Client: Which surface of the target, a zinc-binding dehydrogenase, does this 73-residue minibinder cover?

Target: MSFVEAAAFPLTFLTAWHALHTRASLEKDETVFVLGASGNLGPAVIQISKYFGAKVIAAVRSEEVGKMVKSWGADEIVLYPKENVSERVKELTNGKGVDVVFESVGEKSFSHSIAMLKPYGRIVVVGATSGEKVSFNLSEFYPKQLAIIGSRMGTKEEFEKVLELVNAGKLKPFVDKVFPLSEAAEAQRRIEEGKHIGKIVLEVP

Starting binder: MEKKGGMYIFRRGNITVYILPNAGFVYVNAPEDDVNMLFVYDEEVKRMFKDPEELAEMMFSVMEERLEELRRR

In silico complex, binder last:
Amino acid sequence: MSFVEAAAFPLTFLTAWHALHTRASLEKDETVFVLGASGNLGPAVIQISKYFGAKVIAAVRSEEVGKMVKSWGADEIVLYPKENVSERVKELTNGKGVDVVFESVGEKSFSHSIAMLKPYGRIVVVGATSGEKVSFNLSEFYPKQLAIIGSRMGTKEEFEKVLELVNAGKLKPFVDKVFPLSEAAEAQRRIEEGKHIGKIVLEVP
Amino acid sequence: MEKKGGMYIFRRGNITVYILPNAGFVYVNAPEDDVNMLFVYDEEVKRMFKDPEELAEMMFSVMEERLEELRRR
């Protein structure tokens, strides 16, 4: 396995772009429900959704985390597990449900993800942090004509588009740690020695 | 050299160098070797190099030497 890993914000934005735009065909004025919104992909998924003109409802564990996620652009918050997710989504969507669920949790959330979709809605799956095997009621699935869509990584063209938008200030990374270029020789010496360089995480001022 | 919306892209073999002057980053990618590296591109770094091409040449030189050493192993 590799000697160098970098947790680069461009890869999180690439993943979100590929999932929401390319795989889920997110359209302006649609509603996206984001599971795992406080995780590594949260800032990217929320910002990409907003870039395409969507409304974002994000699941979080506390109001404190909810304020943080709203600062990234989320329009509405659902407190999970304190609140019933399906009921809150109905309230926030005037009974209609959401168009897209961004699913990264899997087993523990999947039945909720099915239940909250409006007809012709879709779940885009990028991970399964709570378990890879899911079950759900088919009578809640096929009458609504729903779709379950897998998504992984993205293309070089999508990656370069994401970098262009970051450079233009339209996508804003939230990172913890910055390495100056002057330290590049040490990072590359670690590659030669087979040592793990760890994640390179950039701090936003 | 390719330029997209103020970003500079330099490609040599498996290595691509992306320079984002407005965001203040340099990203180096060598996917066939699982290399992804992100660096700060601040005013100090901008002064160290004549232009983005000179910076990219330095990055290629360092990376090509390092990747050749890894592959020989």

Consultant: Its sheet covers a target helix carrying Glu160, Leu163 and Asn167, and reaches a hydrophobic stretch from Val178 to Leu181. Every structure and outcome here is a computer prediction, with nothing measured in a lab. Mutations are always in the binder, and each mutant builds on, and is compared with, the best design so far.

Client: What about valine in place of Lys4, which forms a salt bridge with target Glu160?

Consultant: Predicted binding is far weaker, and the binder has no reliable placement. Valine cannot pair with glutamate, so that bridge probably matters.

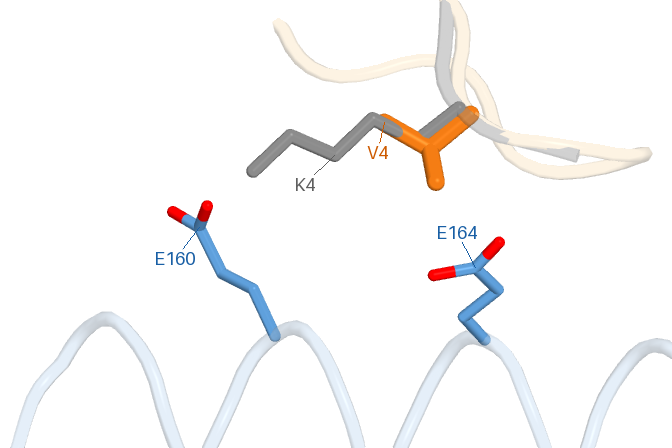
Valine in place of Lys4, overlaid on the earlier pose near target Glu160 and Glu164, with the old side chain gray, the new orange and target residues blue. In every panel, a dashed line is a polar contact in that particular model; some don't hold up in repeat predictions, and the text doesn't count them.

Client: And tyrosine in place of Leu20, with lysine in place of Leu55? Leu20 touches target Leu163, Val166 and Asn167; Leu55 touches target Leu181.

Consultant: This mutant ranks far lower, with no dependable docking. A bulky ring or a charge could each disrupt hydrophobic packing.

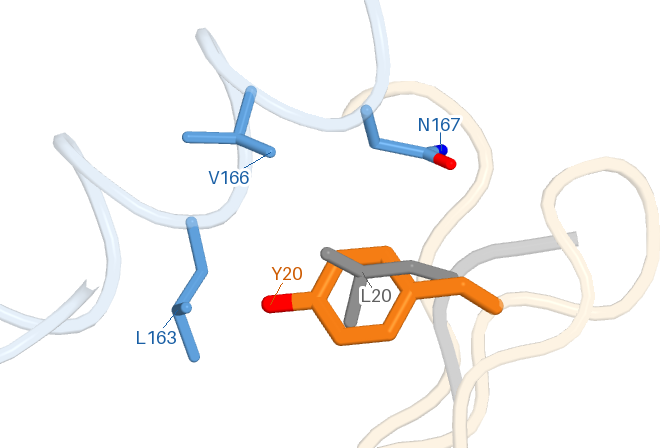
Tyrosine in place of Leu20, overlaid on the earlier pose near target Leu163, Val166 and Asn167.

Client: What of histidine in place of Leu20 alone, on that same patch?

Consultant: It is predicted to impair binding severely, leaving the pose uncertain. The patch seems to prefer leucine's nonpolar, branched shape to a polar ring.

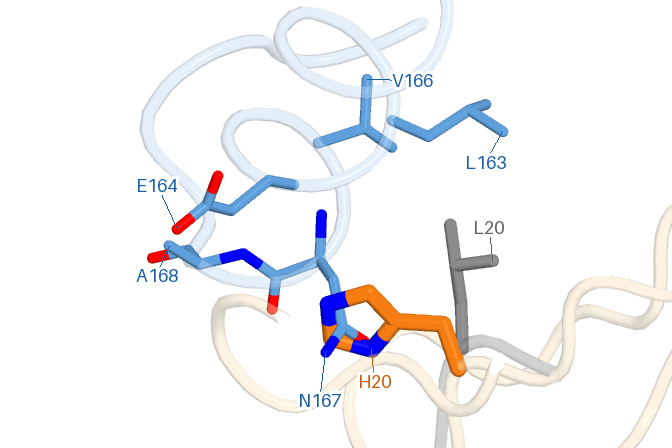
Histidine in place of Leu20, overlaid on the earlier pose near target Leu163 and Val166.

Client: Lysine in place of Arg66, which has no lasting target contact?

Consultant: The ranking is about the same, so arginine stays. Lysine keeps the charge and only grazes target Phe3.

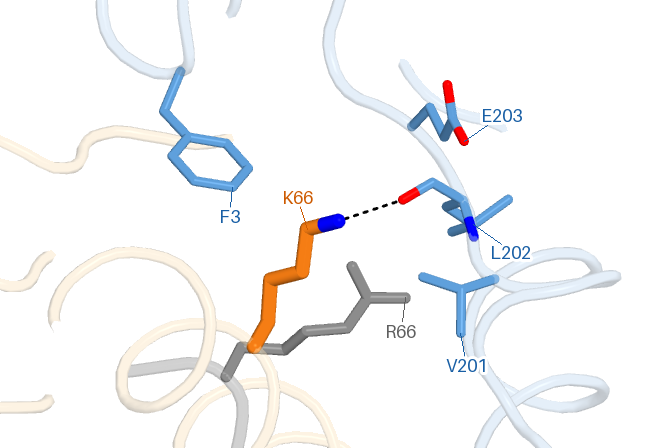
Lysine in place of Arg66 near target Phe3 and Val201, with the old binder overlaid on the new pose.

Client: How about phenylalanine in place of Asn29 and alanine in place of Val40? Asn29 lacks steady contacts; Val40 touches target Val178 and hydrogen-bonds, backbone to backbone, with Phe179.

Consultant: Predicted binding is stronger, and both are kept. Phe29 meets target Leu11 and binder Phe39 gains target Leu202, while Ala40 makes only light contact. Added hydrophobic packing may explain it, though neither mutation is isolated.

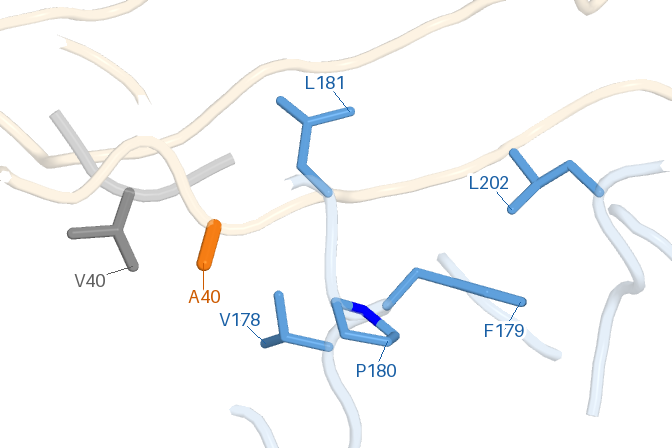
Alanine in place of Val40, near target Val178, Phe179 and Leu181.

Client: Alanine in place of Val35, which rests against target Phe3?

Consultant: It ranks higher and carries forward. That contact goes, but the binder shifts: its Gly5 backbone bonds to target Asn167 and its Phe29 reaches target Phe159. A smaller side chain may let the sheet settle better.

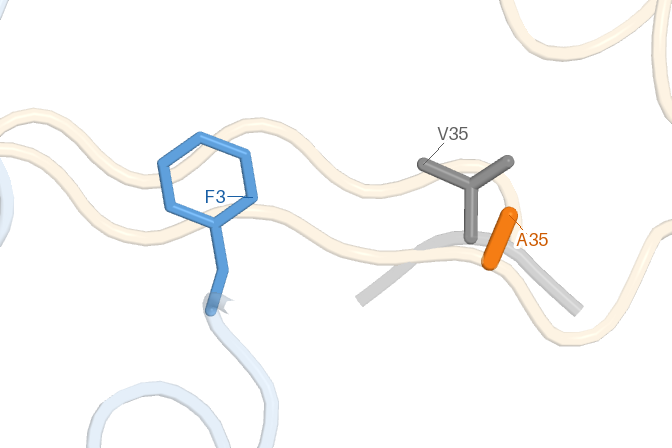
Alanine in place of Val35, near target Phe3.

Client: Isoleucine in place of Arg11, with arginine in place of Glu44? Arg11 pairs with target Glu160, near the like-charged Lys156; Glu44 has no steady partner.

Consultant: Together they are expected to hurt. The salt bridge disappears, as does binder Tyr18's hydrogen bond to Glu160, probably outweighing any relief from repulsion.

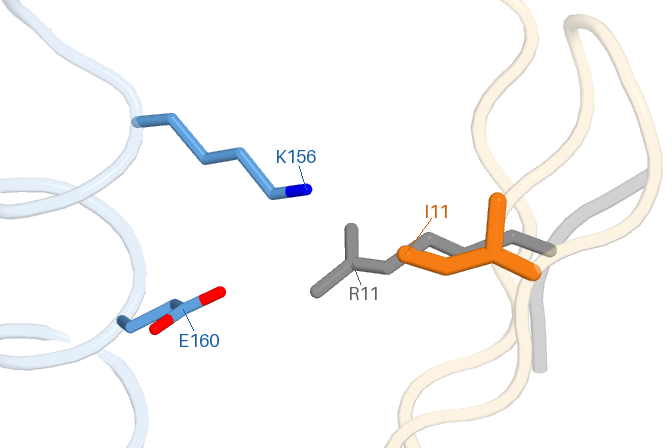
Isoleucine in place of Arg11, near target Lys156 and Glu160.

Client: Asparagine in place of Met7, plus valine in place of Phe49? Met7 lies across target Glu160, Leu163 and Glu164; Phe49 makes no consistent contact.

Consultant: Predicted binding is much weaker. Asn7 hydrogen-bonds to target Leu163 and Asn167, but the binder moves and its Tyr18 loses Glu160. The new bonds may be poor substitutes for methionine's packing.

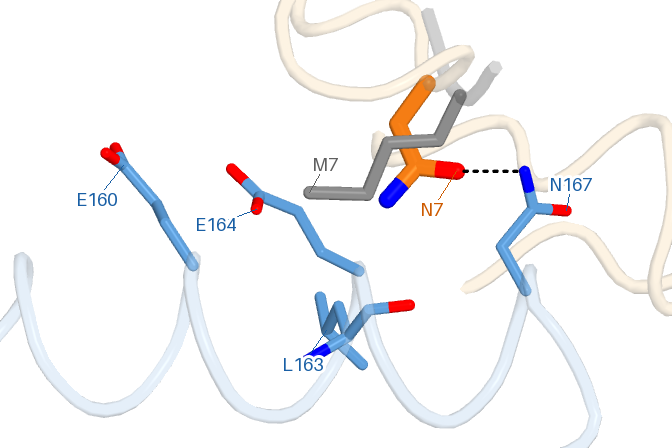
Asparagine in place of Met7, near target Leu163 and Asn167.

Client: What about leucine in place of Phe39 and isoleucine in place of Glu65? Phe39 contacts target Phe3, Leu181 and Ala184; Glu65 skims target Ile191 and its surroundings.

Consultant: The pair ranks lower. Ile65 packs against Ile191, while Leu39 keeps Leu181 and trades the other two for target Phe179. Leucine may fill this space less well than a ring.

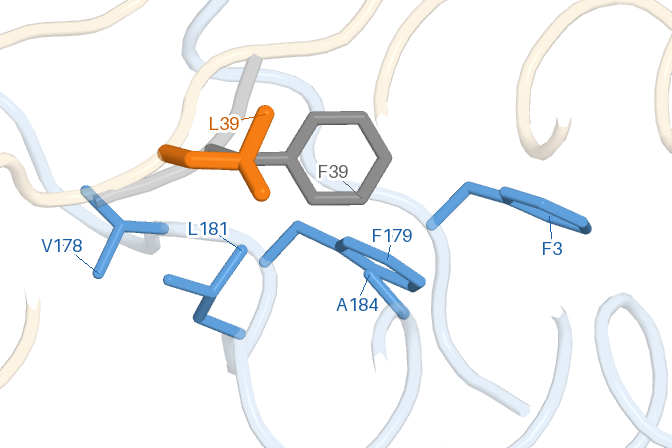
Leucine in place of Phe39, near target Phe179, Leu181 and Ala184.

Client: Alanine in place of Val45, which touches target Leu181, and glutamine in place of the unengaged Arg66?

Consultant: They are predicted to improve binding, and both stay. Ala45 touches target Leu181 and Ser182; Gln66 bonds to target Phe3's backbone and contacts Val4. Either a closer fit or the new hydrogen bond could be responsible.

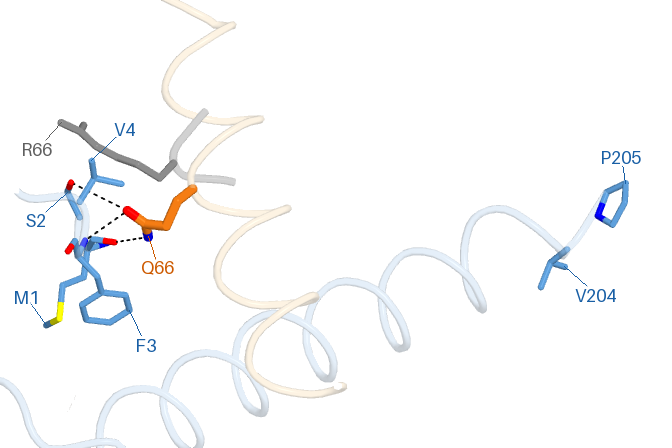
Glutamine in place of Arg66, near target Phe3 and Val4.

Client: Histidine in place of Asn36, with leucine in place of Pro52? Asn36 brushes the target's N-terminal region; Pro52 has no stable contact.

Consultant: This mutant ranks higher and becomes the best design so far. His36 nestles against target Ala7, Ala8, Leu202 and Val204, and binder residues 36 and 34 pair backbones with Leu202 and Val204. That strand pairing is a plausible cause, though Leu52, still off the target, could contribute indirectly.

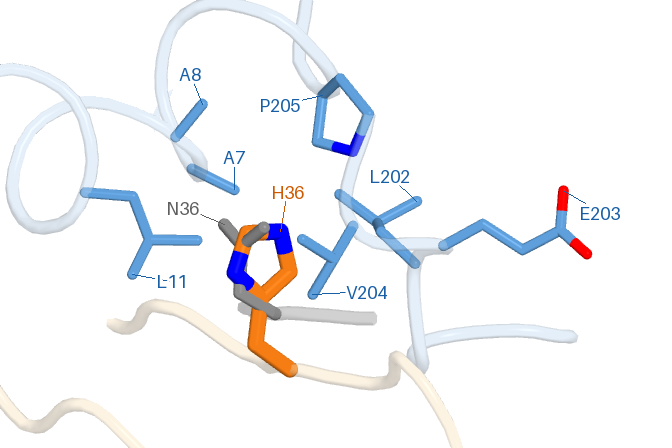
Histidine in place of Asn36, near target Ala7, Leu202 and Val204.

Client: Lysine in place of Met58, which covers target Leu181, Ala184, Ala185 and Gln188?

Consultant: That is expected to hurt. Lysine keeps only Ala185 and Gln188, and both new backbone pairings vanish. A charge probably suits this largely nonpolar patch poorly.

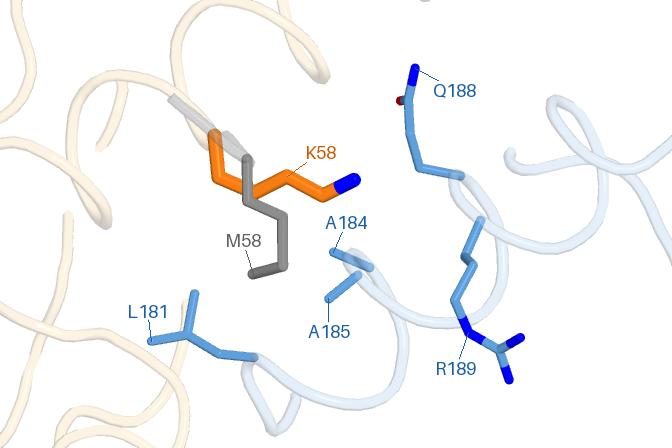
Lysine in place of Met58, near target Leu181, Ala184 and Gln188.

Client: Phenylalanine in place of Tyr27, which sits on target Pro10 and Phe159?

Consultant: Predicted binding is weaker. The ring keeps both and adds target Leu11, but binder Ala40 and Tyr41 lose target Leu181. The local contacts don't explain why the hydroxyl matters.

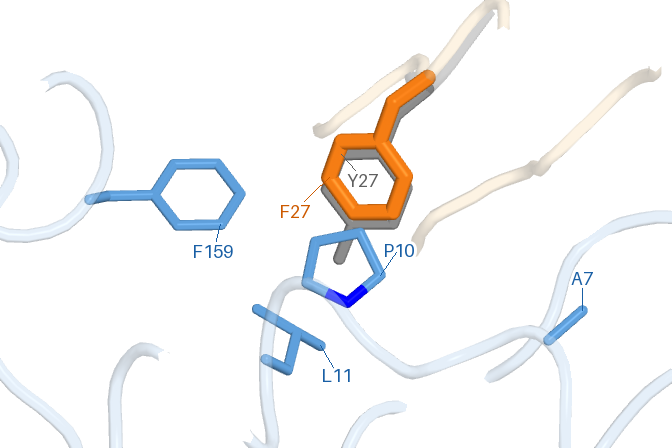
Phenylalanine in place of Tyr27, near target Pro10, Leu11 and Phe159.

Client: Arginine in place of Met37, and glutamate in place of Gln66? Met37 touches target Ile200 and Val201; Gln66 by now bonds to the target backbone at Gly198, Ile200 and Val201.

Consultant: The mutant ranks lower. Both side chains move to target Leu202, and glutamine's bonds are lost. Glutamate cannot donate hydrogen bonds as an amide does, which may matter, as may losing methionine's packing.

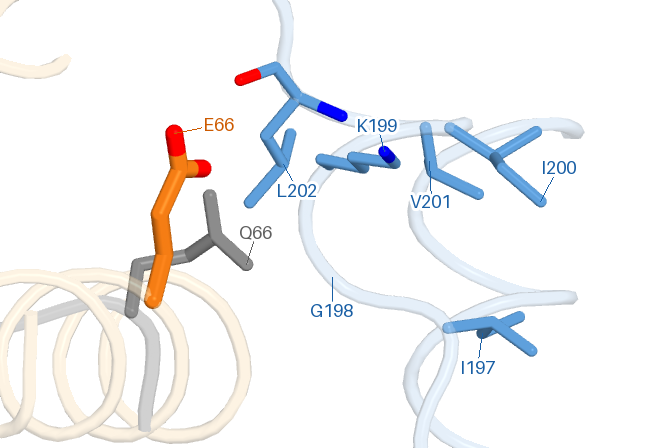
Glutamate in place of Gln66, near target Gly198, Ile200 and Val201.

Client: What about glutamate in place of Tyr27, on target Pro10 and Phe159, with histidine in place of Asp34, whose backbone pairs with target Val204?

Consultant: They are predicted to impair binding. Those contacts persist and His34 adds packing on Val204, but binder Ile9 loses target Glu160. A carboxylate may be unwelcome on tyrosine's nonpolar patch.

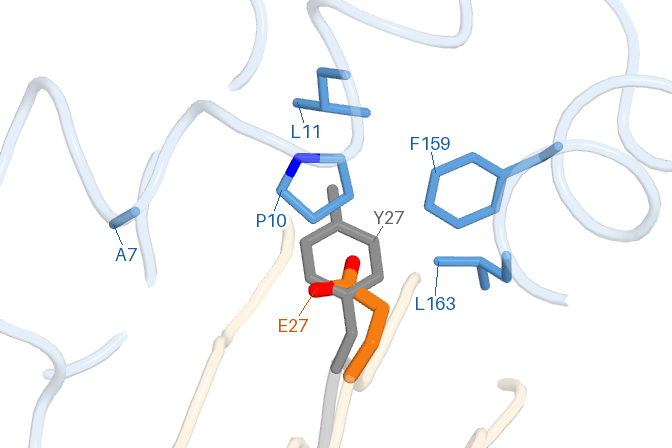
Glutamate in place of Tyr27, near target Pro10 and Phe159.

Client: Phenylalanine in place of Tyr18, and isoleucine in place of Leu55? Tyr18 touches target Phe159 and Leu163 and hydrogen-bonds to Glu160; Leu55 meets target Leu181.

Consultant: Predicted binding weakens. Ile55 keeps its contact, whereas Phe18 loses Glu160, making the missing hydroxyl the likelier cause.

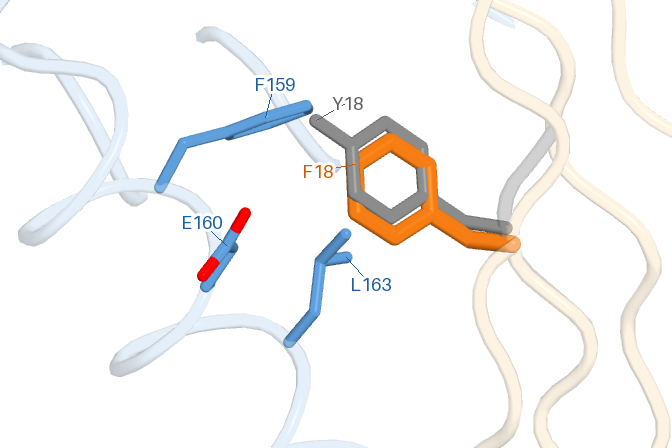
Phenylalanine in place of Tyr18, near target Phe159, Glu160 and Leu163.

Client: Glycine in place of Phe39, with methionine in place of Glu69? Phe39 now contacts target Phe179, Leu181, Ala184 and Ile200; Glu69 hydrogen-bonds to target His196.

Consultant: This pair ranks lower. Gly39 scarcely reaches the target and Met69 has no steady contact, so either loss could account for it.

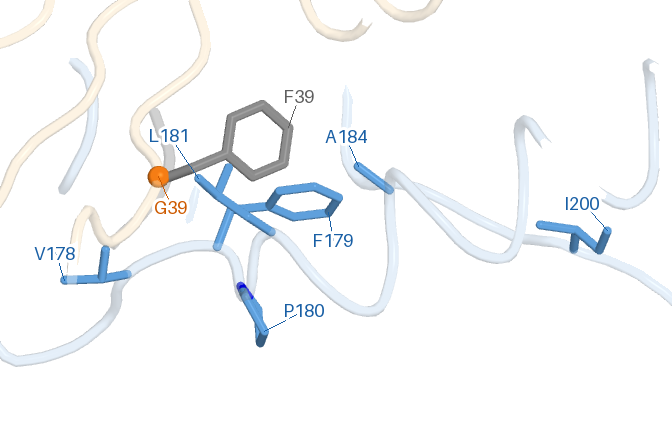
Glycine in place of Phe39, near target Phe179, Leu181 and Ile200.

Client: Which design ranks highest overall?

Consultant: The one carrying Phe29, Ala35, His36, Ala40, Ala45, Leu52 and Gln66. It ranks far above the start, with a confidently predicted interface.

Final binder: MEKKGGMYIFRRGNITVYILPNAGFVYVFAPEDDAHMLFAYDEEAKRMFKDLEELAEMMFSVMEEQLEELRRR

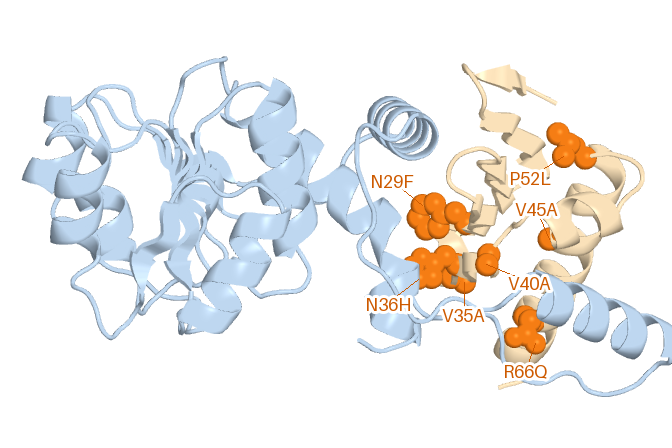
The final complex, with the target pale blue, the binder pale orange and side chains that differ from the start as orange spheres.

Client: So what does this target want from a binder?

Consultant: Around target Glu160, the predictions favor positive charges at binder positions 4 and 11 and a tyrosine at 18. Over the neighboring nonpolar surface, they favor the binder's Met7, Leu20, Tyr27 and Phe29. Near target Leu181, they favor an aromatic ring at binder position 39 and methionine at 58, with small residues at 40 and 45. Along the target's C-terminal stretch, they favor hydrogen bonds to its backbone from binder His36 and Gln66, with a small residue at 35.

They disfavor putting charged or polar groups on the hydrophobic patches, shrinking Phe39, and removing Glu160's partners or Tyr27's hydroxyl. Many of these preferences come from paired mutations; the clearest, from single ones, concern binder positions 4, 20, 27, 35 and 58.